Side-chain variation in a minibinder against an actinomycete anti-sigma factor antagonist

The target was an anti-sigma factor antagonist from Actinomycetes, with the sequence: MDLQVRSEVRGGWTVVAVSGELDADTVPVLSDHLEETPGERVVVDLSGVPFMDTTGLSLMLDWHRRLDGAGGQFRMASLQPSVHKLFRLTELTEVMHIHASVADATT

The starting design was a helical minibinder of 84 residues: PYRRVFARILKNPNLARLFFRYINIFQKKARRLIAAGRTGELPALIDELVGEFEPKAREIVGGRDPQFVEEVVRFFRDTLRELA

In the starting complex, the binder's second helix lay along the target segment from Phe51 to Leu57 and reached the target's Glu21. Its first and fourth helices met another stretch of the target, running from Lys85 in a helix to Glu91 and Leu92 in a loop. All structures and outcomes here were computed, with a prediction rather than an assay deciding each comparison. Each variant was made from the best design so far, called the reference, and was judged against it.

1. L83V was expected to weaken binding. Leu83, in the binder's fourth helix, rested against the target's Leu89, whereas the valine variant could not be placed reliably on the target. Valine is shorter and less suited to a helix, so it may have failed to maintain this hydrophobic contact. The starting design remained the reference.

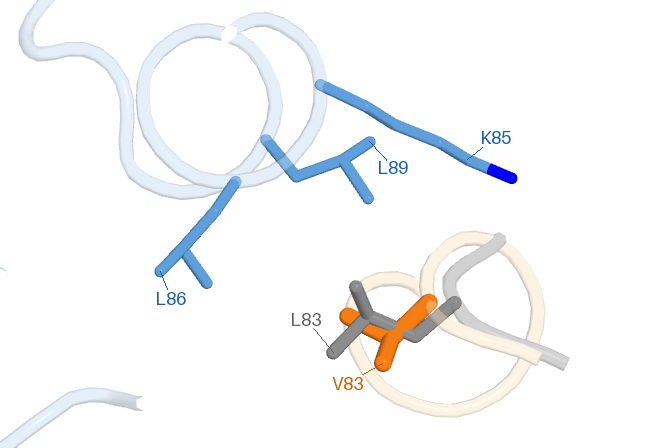
L83V is shown with the old side chain in gray, the new one in orange, and target residues Lys85, Leu86 and Leu89 in blue. These views use one predicted model apiece and draw its polar contacts as dashes; the text counts only contacts that most of the models share.

2. The predicted affinity conferred by F6H/N24K/Q27V trailed that of the reference. Phe6, in the binder's first helix, had lain against target Thr90, Glu91 and Leu92. In the second helix, Asn24 had touched target Asp53, while Gln27 had contacted target Phe51 and Asp53 and hydrogen-bonded to the backbone of Met52 and Thr54. A valine side chain cannot form such bonds, but with simultaneous swaps and no dependable model of the complex, the loss could not be assigned to one position. None was kept.

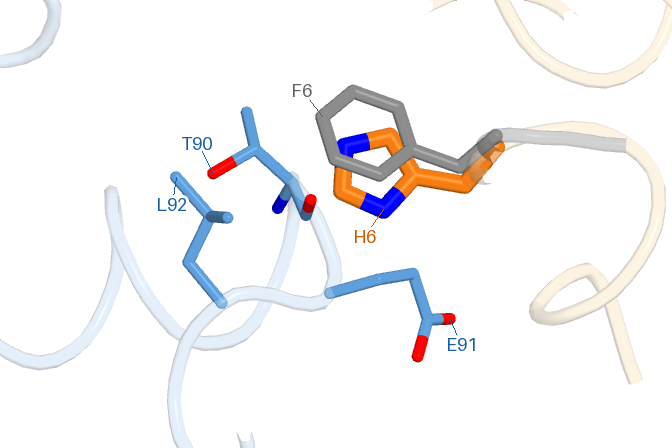
F6H is shown beside target Thr90, Glu91 and Leu92, with the variant laid onto the earlier design's pose.

3. Following F6S/F20I/E82R, the complex was predicted to be less stable. Besides removing the Phe6 ring, these swaps altered binder Phe20, which had packed against target Thr54 and Leu57, and binder Glu82, which had met target Lys85 and Leu89. The variant's placement was uncertain. Lost aromatic surface or a positive charge near Lys85 could each have contributed, and the set was discarded.

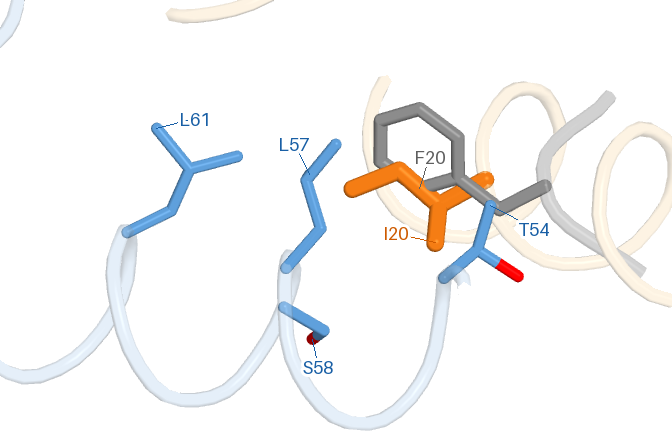
F20I is shown with target Thr54, Leu57, Ser58 and Leu61.

4. Carrying R31H, the binder formed a modelled interaction weaker than that of the reference. Arg31, in its second helix, had made a salt bridge with target Glu21 while leaning on target Phe51. Histidine is shorter and mostly uncharged, so it probably could not fill both roles, although no trustworthy arrangement emerged to confirm this. Arg31 stayed.

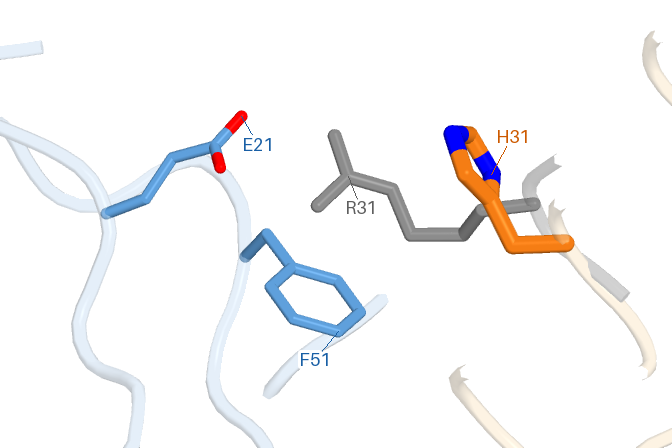
R31H is shown with target Glu21 and Phe51.

5. The R31Q variant was predicted to bind worse and was dropped. Its position on the target was likewise unresolved. Glutamine can donate hydrogen bonds but has no charge to pair with target Glu21, which suggested that polarity alone was insufficient here.

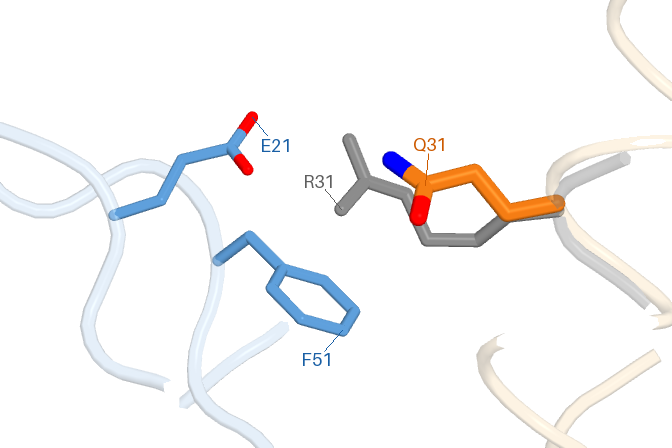
R31Q is shown beside target Glu21 and Phe51.

6. Per the model, N24Y probably impaired recognition of the target. Binder Asn24 had sat against target Asp53, and the tyrosine variant yielded no reliable contacts. A rigid aromatic ring may have been hard to accommodate on this polar patch. The reference was unchanged.

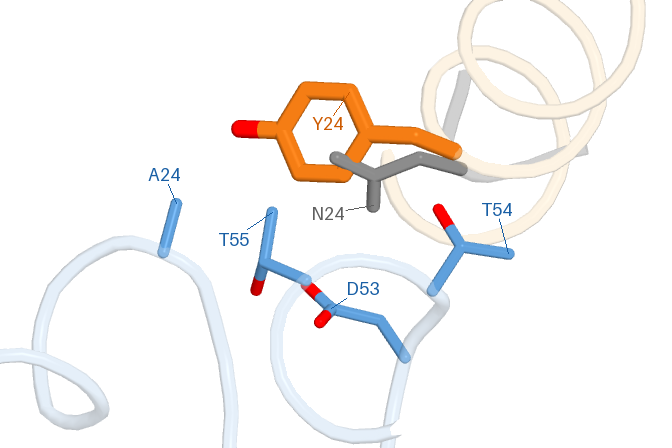
N24Y is shown with target Ala24, Asp53, Thr54 and Thr55.

7. F20H was expected to weaken binding. Phe20, in the binder's second helix, had covered target Thr54 and Leu57 and shared a backbone hydrogen bond with Thr54. Histidine retains a ring but is much more polar, and plausibly made a poor partner for leucine. The prediction settled on no clear binding geometry, and Phe20 was retained.

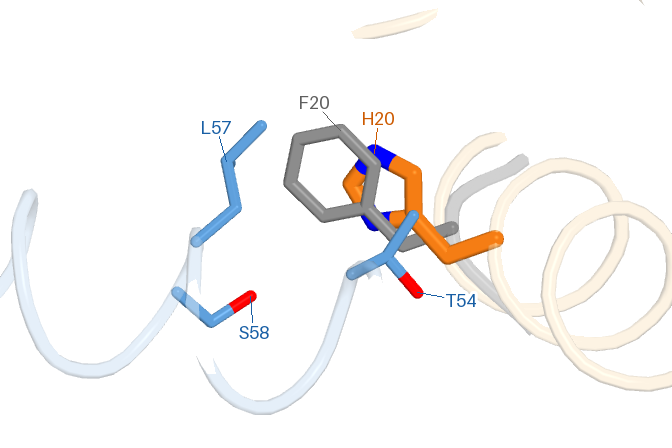
F20H is shown with target Thr54, Leu57 and Ser58.

8. The computed affinity of Y2H/R3H/R31K fell below that of the reference. Tyr2 and Arg3, near the binder's amino terminus, had only grazed target Glu91. Lysine preserved the charge at position 31 but lacked arginine's reach and flat guanidinium group, which may have mattered to target Glu21 and Phe51. The complex was poorly defined and no swap was isolated, so this reading remained tentative. The variant was set aside.

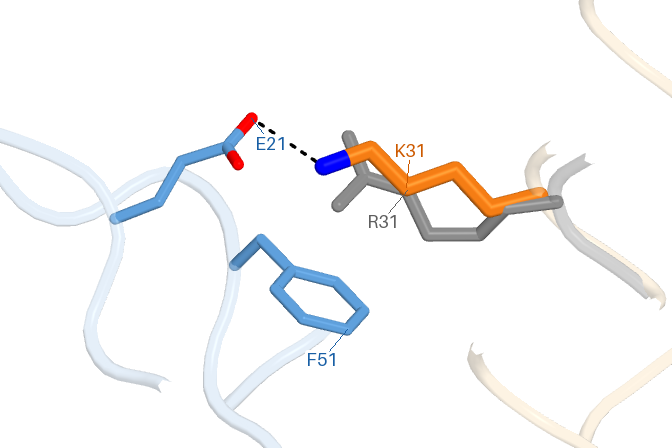
R31K is shown with target Glu21 and Phe51.

9. Following N24S, the modelled complex was about equally stable. Binder Ser24 hydrogen-bonded to target Asp53, which asparagine had simply rested against, and binder Tyr2 gained a backbone hydrogen bond with target Glu91. These bonds brought no evident advantage, perhaps because they replaced similar bonds to water. The reference kept Asn24.

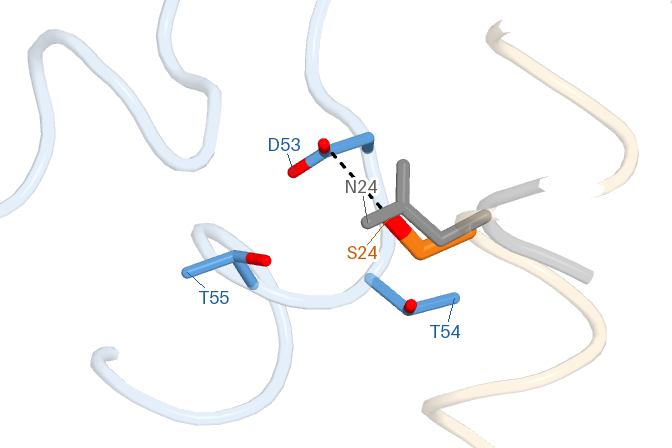
N24S is shown with target Asp53, Thr54 and Thr55.

10. Carrying I23Q, the binder was predicted to engage the target more strongly than the reference did. Ile23, in the second helix, had packed against target Thr54. Glutamine instead lay against target Asp53 and hydrogen-bonded to Asp53 and Thr54, including the latter's backbone. The binder also shifted, bringing its Tyr2, Arg3 and Phe6 against target Leu89, Glu91 and Thr54, respectively. Phe6 left target Glu91, and binder Phe20 lost its backbone bond with Thr54 and its contact with Leu57. The amide appeared to suit this polar patch in the new pose, though the movement itself may have contributed. This variant became the reference.

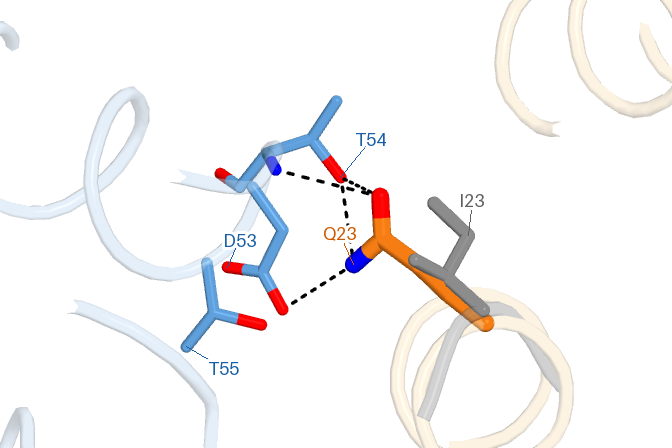
I23Q is shown with target Asp53, Thr54 and Thr55, with the old binder laid onto the new pose.

11. The E82G variant was computed to bind far worse and was rejected. In the reference, Glu82 of the binder's fourth helix lay against target Lys85. Glycine removed an acidic side chain from beside that lysine and may also have loosened the end of the helix. Without a credible model of the bound variant, these explanations could not be separated.

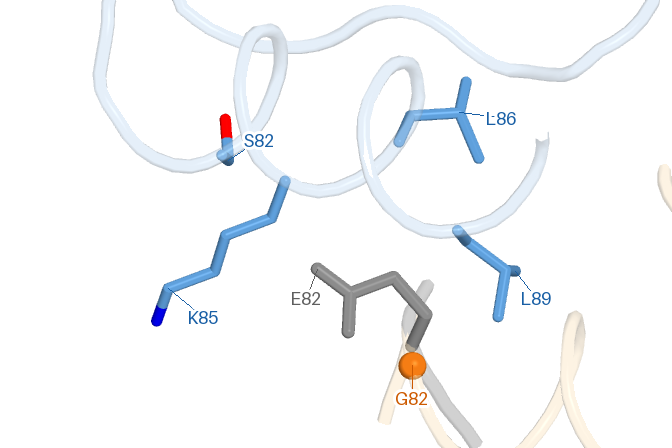
E82G is shown with target Ser82, Lys85, Leu86 and Leu89, with the variant laid onto the earlier design's pose.

12. Per the model, F6M probably impaired recognition, and by a wide margin. Binder Phe6 had spanned target Thr54, Leu57, Thr90 and Leu92, whereas methionine met Glu91 and Leu92 in a shifted pose. Binder Tyr2 moved from target Leu89 to Glu91, which binder Arg3 released. Binder Phe20 lost target Thr55 but regained Leu57 and its backbone bond with Thr54. The ring may have supported the particular pose adopted with Gln23, and the reference kept Phe6.

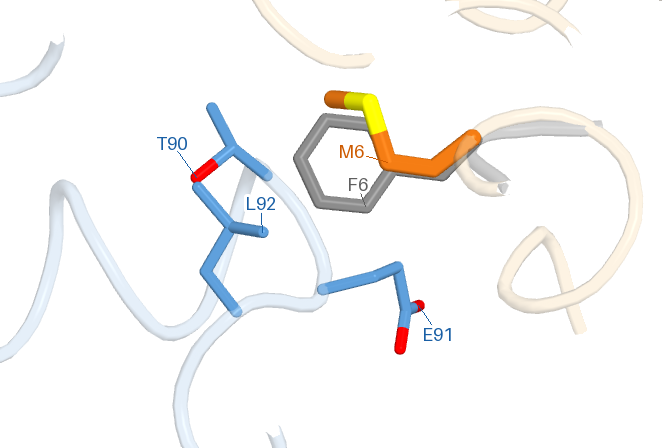
F6M is shown with target Thr90, Glu91 and Leu92, with the old binder laid onto the new pose.

13. N24R was expected to improve binding. In this reference, binder Asn24 only brushed target Ala24 and Asp25. Arginine lay against Asp25 and formed a salt bridge with it, while binder Lys28 lost its own bridge to that residue. A long, flexible cation may have suited this acidic area in a way that serine and tyrosine could not, although those were tested in a different background. Arg24 was carried forward.

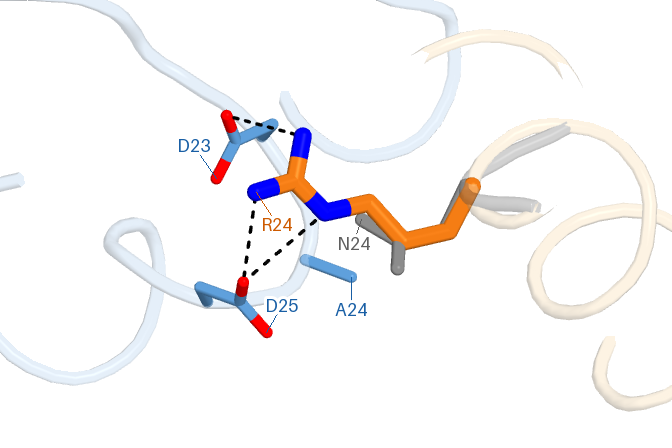
N24R is shown with target Asp23, Ala24 and Asp25.

14. The predicted affinity conferred by P1S exceeded that of the reference. Whether proline or serine, the binder's first residue made only glancing contact with target Glu91. Elsewhere, binder Glu82 gained contact with target Leu89, and binder Phe6 lost target Thr90. The contacts offered no clear explanation for the gain. Ser1 joined the reference.

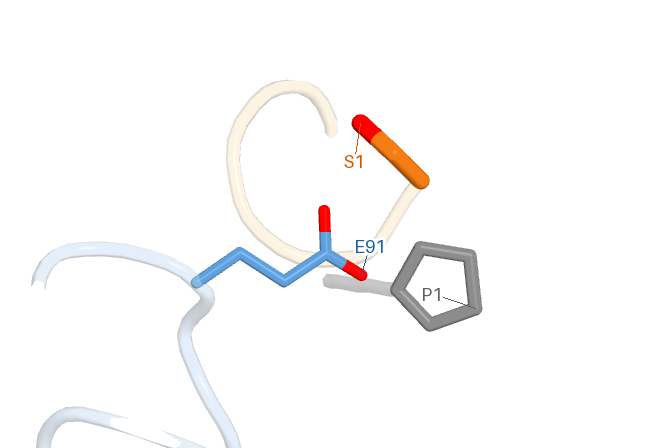
P1S is shown beside target Glu91.

15. Following F6M/A16L/Q23I, the complex was predicted to be far more stable. Binder Met6 met target Glu91 and Leu92, where phenylalanine had met Thr54, Leu57 and Leu92. In the second helix, Leu16 lightly touched target Leu61 and Arg65, whereas alanine had had no steady partner. The restored Ile23 rested on target Thr54, giving up glutamine's hydrogen bonds to Asp53, Thr54 and Thr55. As the pose shifted, binder Leu10 gained a backbone hydrogen bond with target Arg65 and contact with Leu92. Binder Tyr2 moved from target Leu89 to Glu91, and binder Arg3 left target Leu92 and Val95. Since F6M alone had fared badly and Gln23 had earlier outranked isoleucine, the value of these residues apparently depended on their neighbours and on the pose. No single swap could be credited, and all three entered the reference.

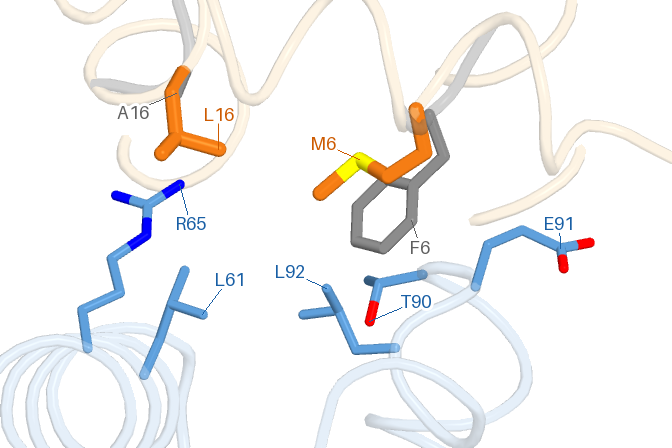
F6M and A16L are shown with target Leu61, Arg65, Thr90, Glu91 and Leu92, with the old binder laid onto the new pose.

16. Carrying F20L, the binder formed a modelled interaction that roughly matched that of the reference. Leucine kept the contacts with target Thr54 and Leu57, including the backbone bond, but not those with Ser58 and Leu61. Binder Tyr2 lost its backbone bond with target Glu91, and binder Met6 lost target Leu92. Taken with F20H, this suggested that hydrophobicity mattered more than aromaticity at this position. Phe20 stayed.

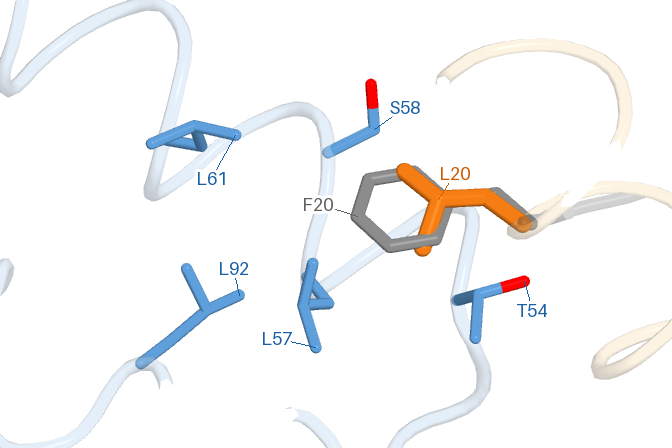
F20L is shown with target Thr54, Leu57, Ser58, Leu61 and Leu92.

The best design overall was variant 15, which differed from the start by P1S/F6M/A16L/N24R. It was predicted to bind far better than the starting design, and its interface was modelled with confidence.

Its sequence was: SYRRVMARILKNPNLLRLFFRYIRIFQKKARRLIAAGRTGELPALIDELVGEFEPKAREIVGGRDPQFVEEVVRFFRDTLRELA

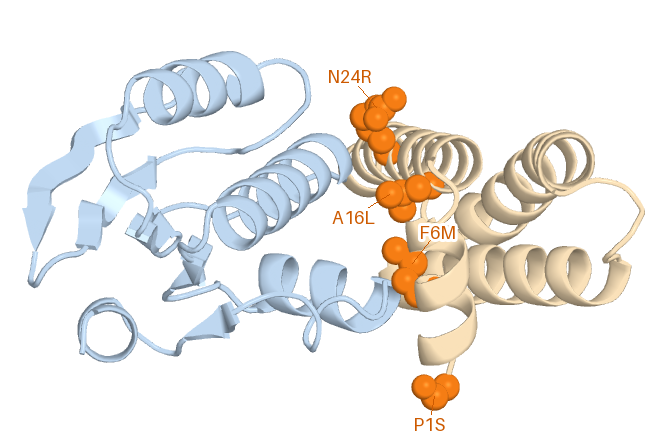
The whole final complex is shown with the target in pale blue, the binder in pale orange, and the side chains that differ from the start as orange spheres.

For this target, the predictions favored a second helix that combined hydrophobic and charged side chains. Binder position 20 accepted phenylalanine or leucine against target Thr54 and Leu57. Arginine was preferred at position 31, beside target Glu21 and Phe51, and at position 24, where it first paired with target Asp25 and finally lay against Asp53. Binder Gln27 supplied hydrogen bonds to the target backbone, although it was never varied alone. In the fourth helix, the predictions favored Glu82 beside target Lys85 and Leu83 against target Leu86 and Leu89, while the untested binder Phe75 covered target Thr90 and Glu91.

Binder positions 6 and 23 were best chosen together. With Gln23, phenylalanine was strongly preferred to methionine at position 6, yet the highest-ranked design combined Met6, Leu16 and Ile23, with its Tyr2, Met6 and Leu10 along the target's Glu91–Leu92 loop. The predictions argued against histidine at binder position 20, tyrosine at 24, histidine or glutamine at 31, glycine at 82 and valine at 83, and they did not consistently reward additional hydrogen bonds.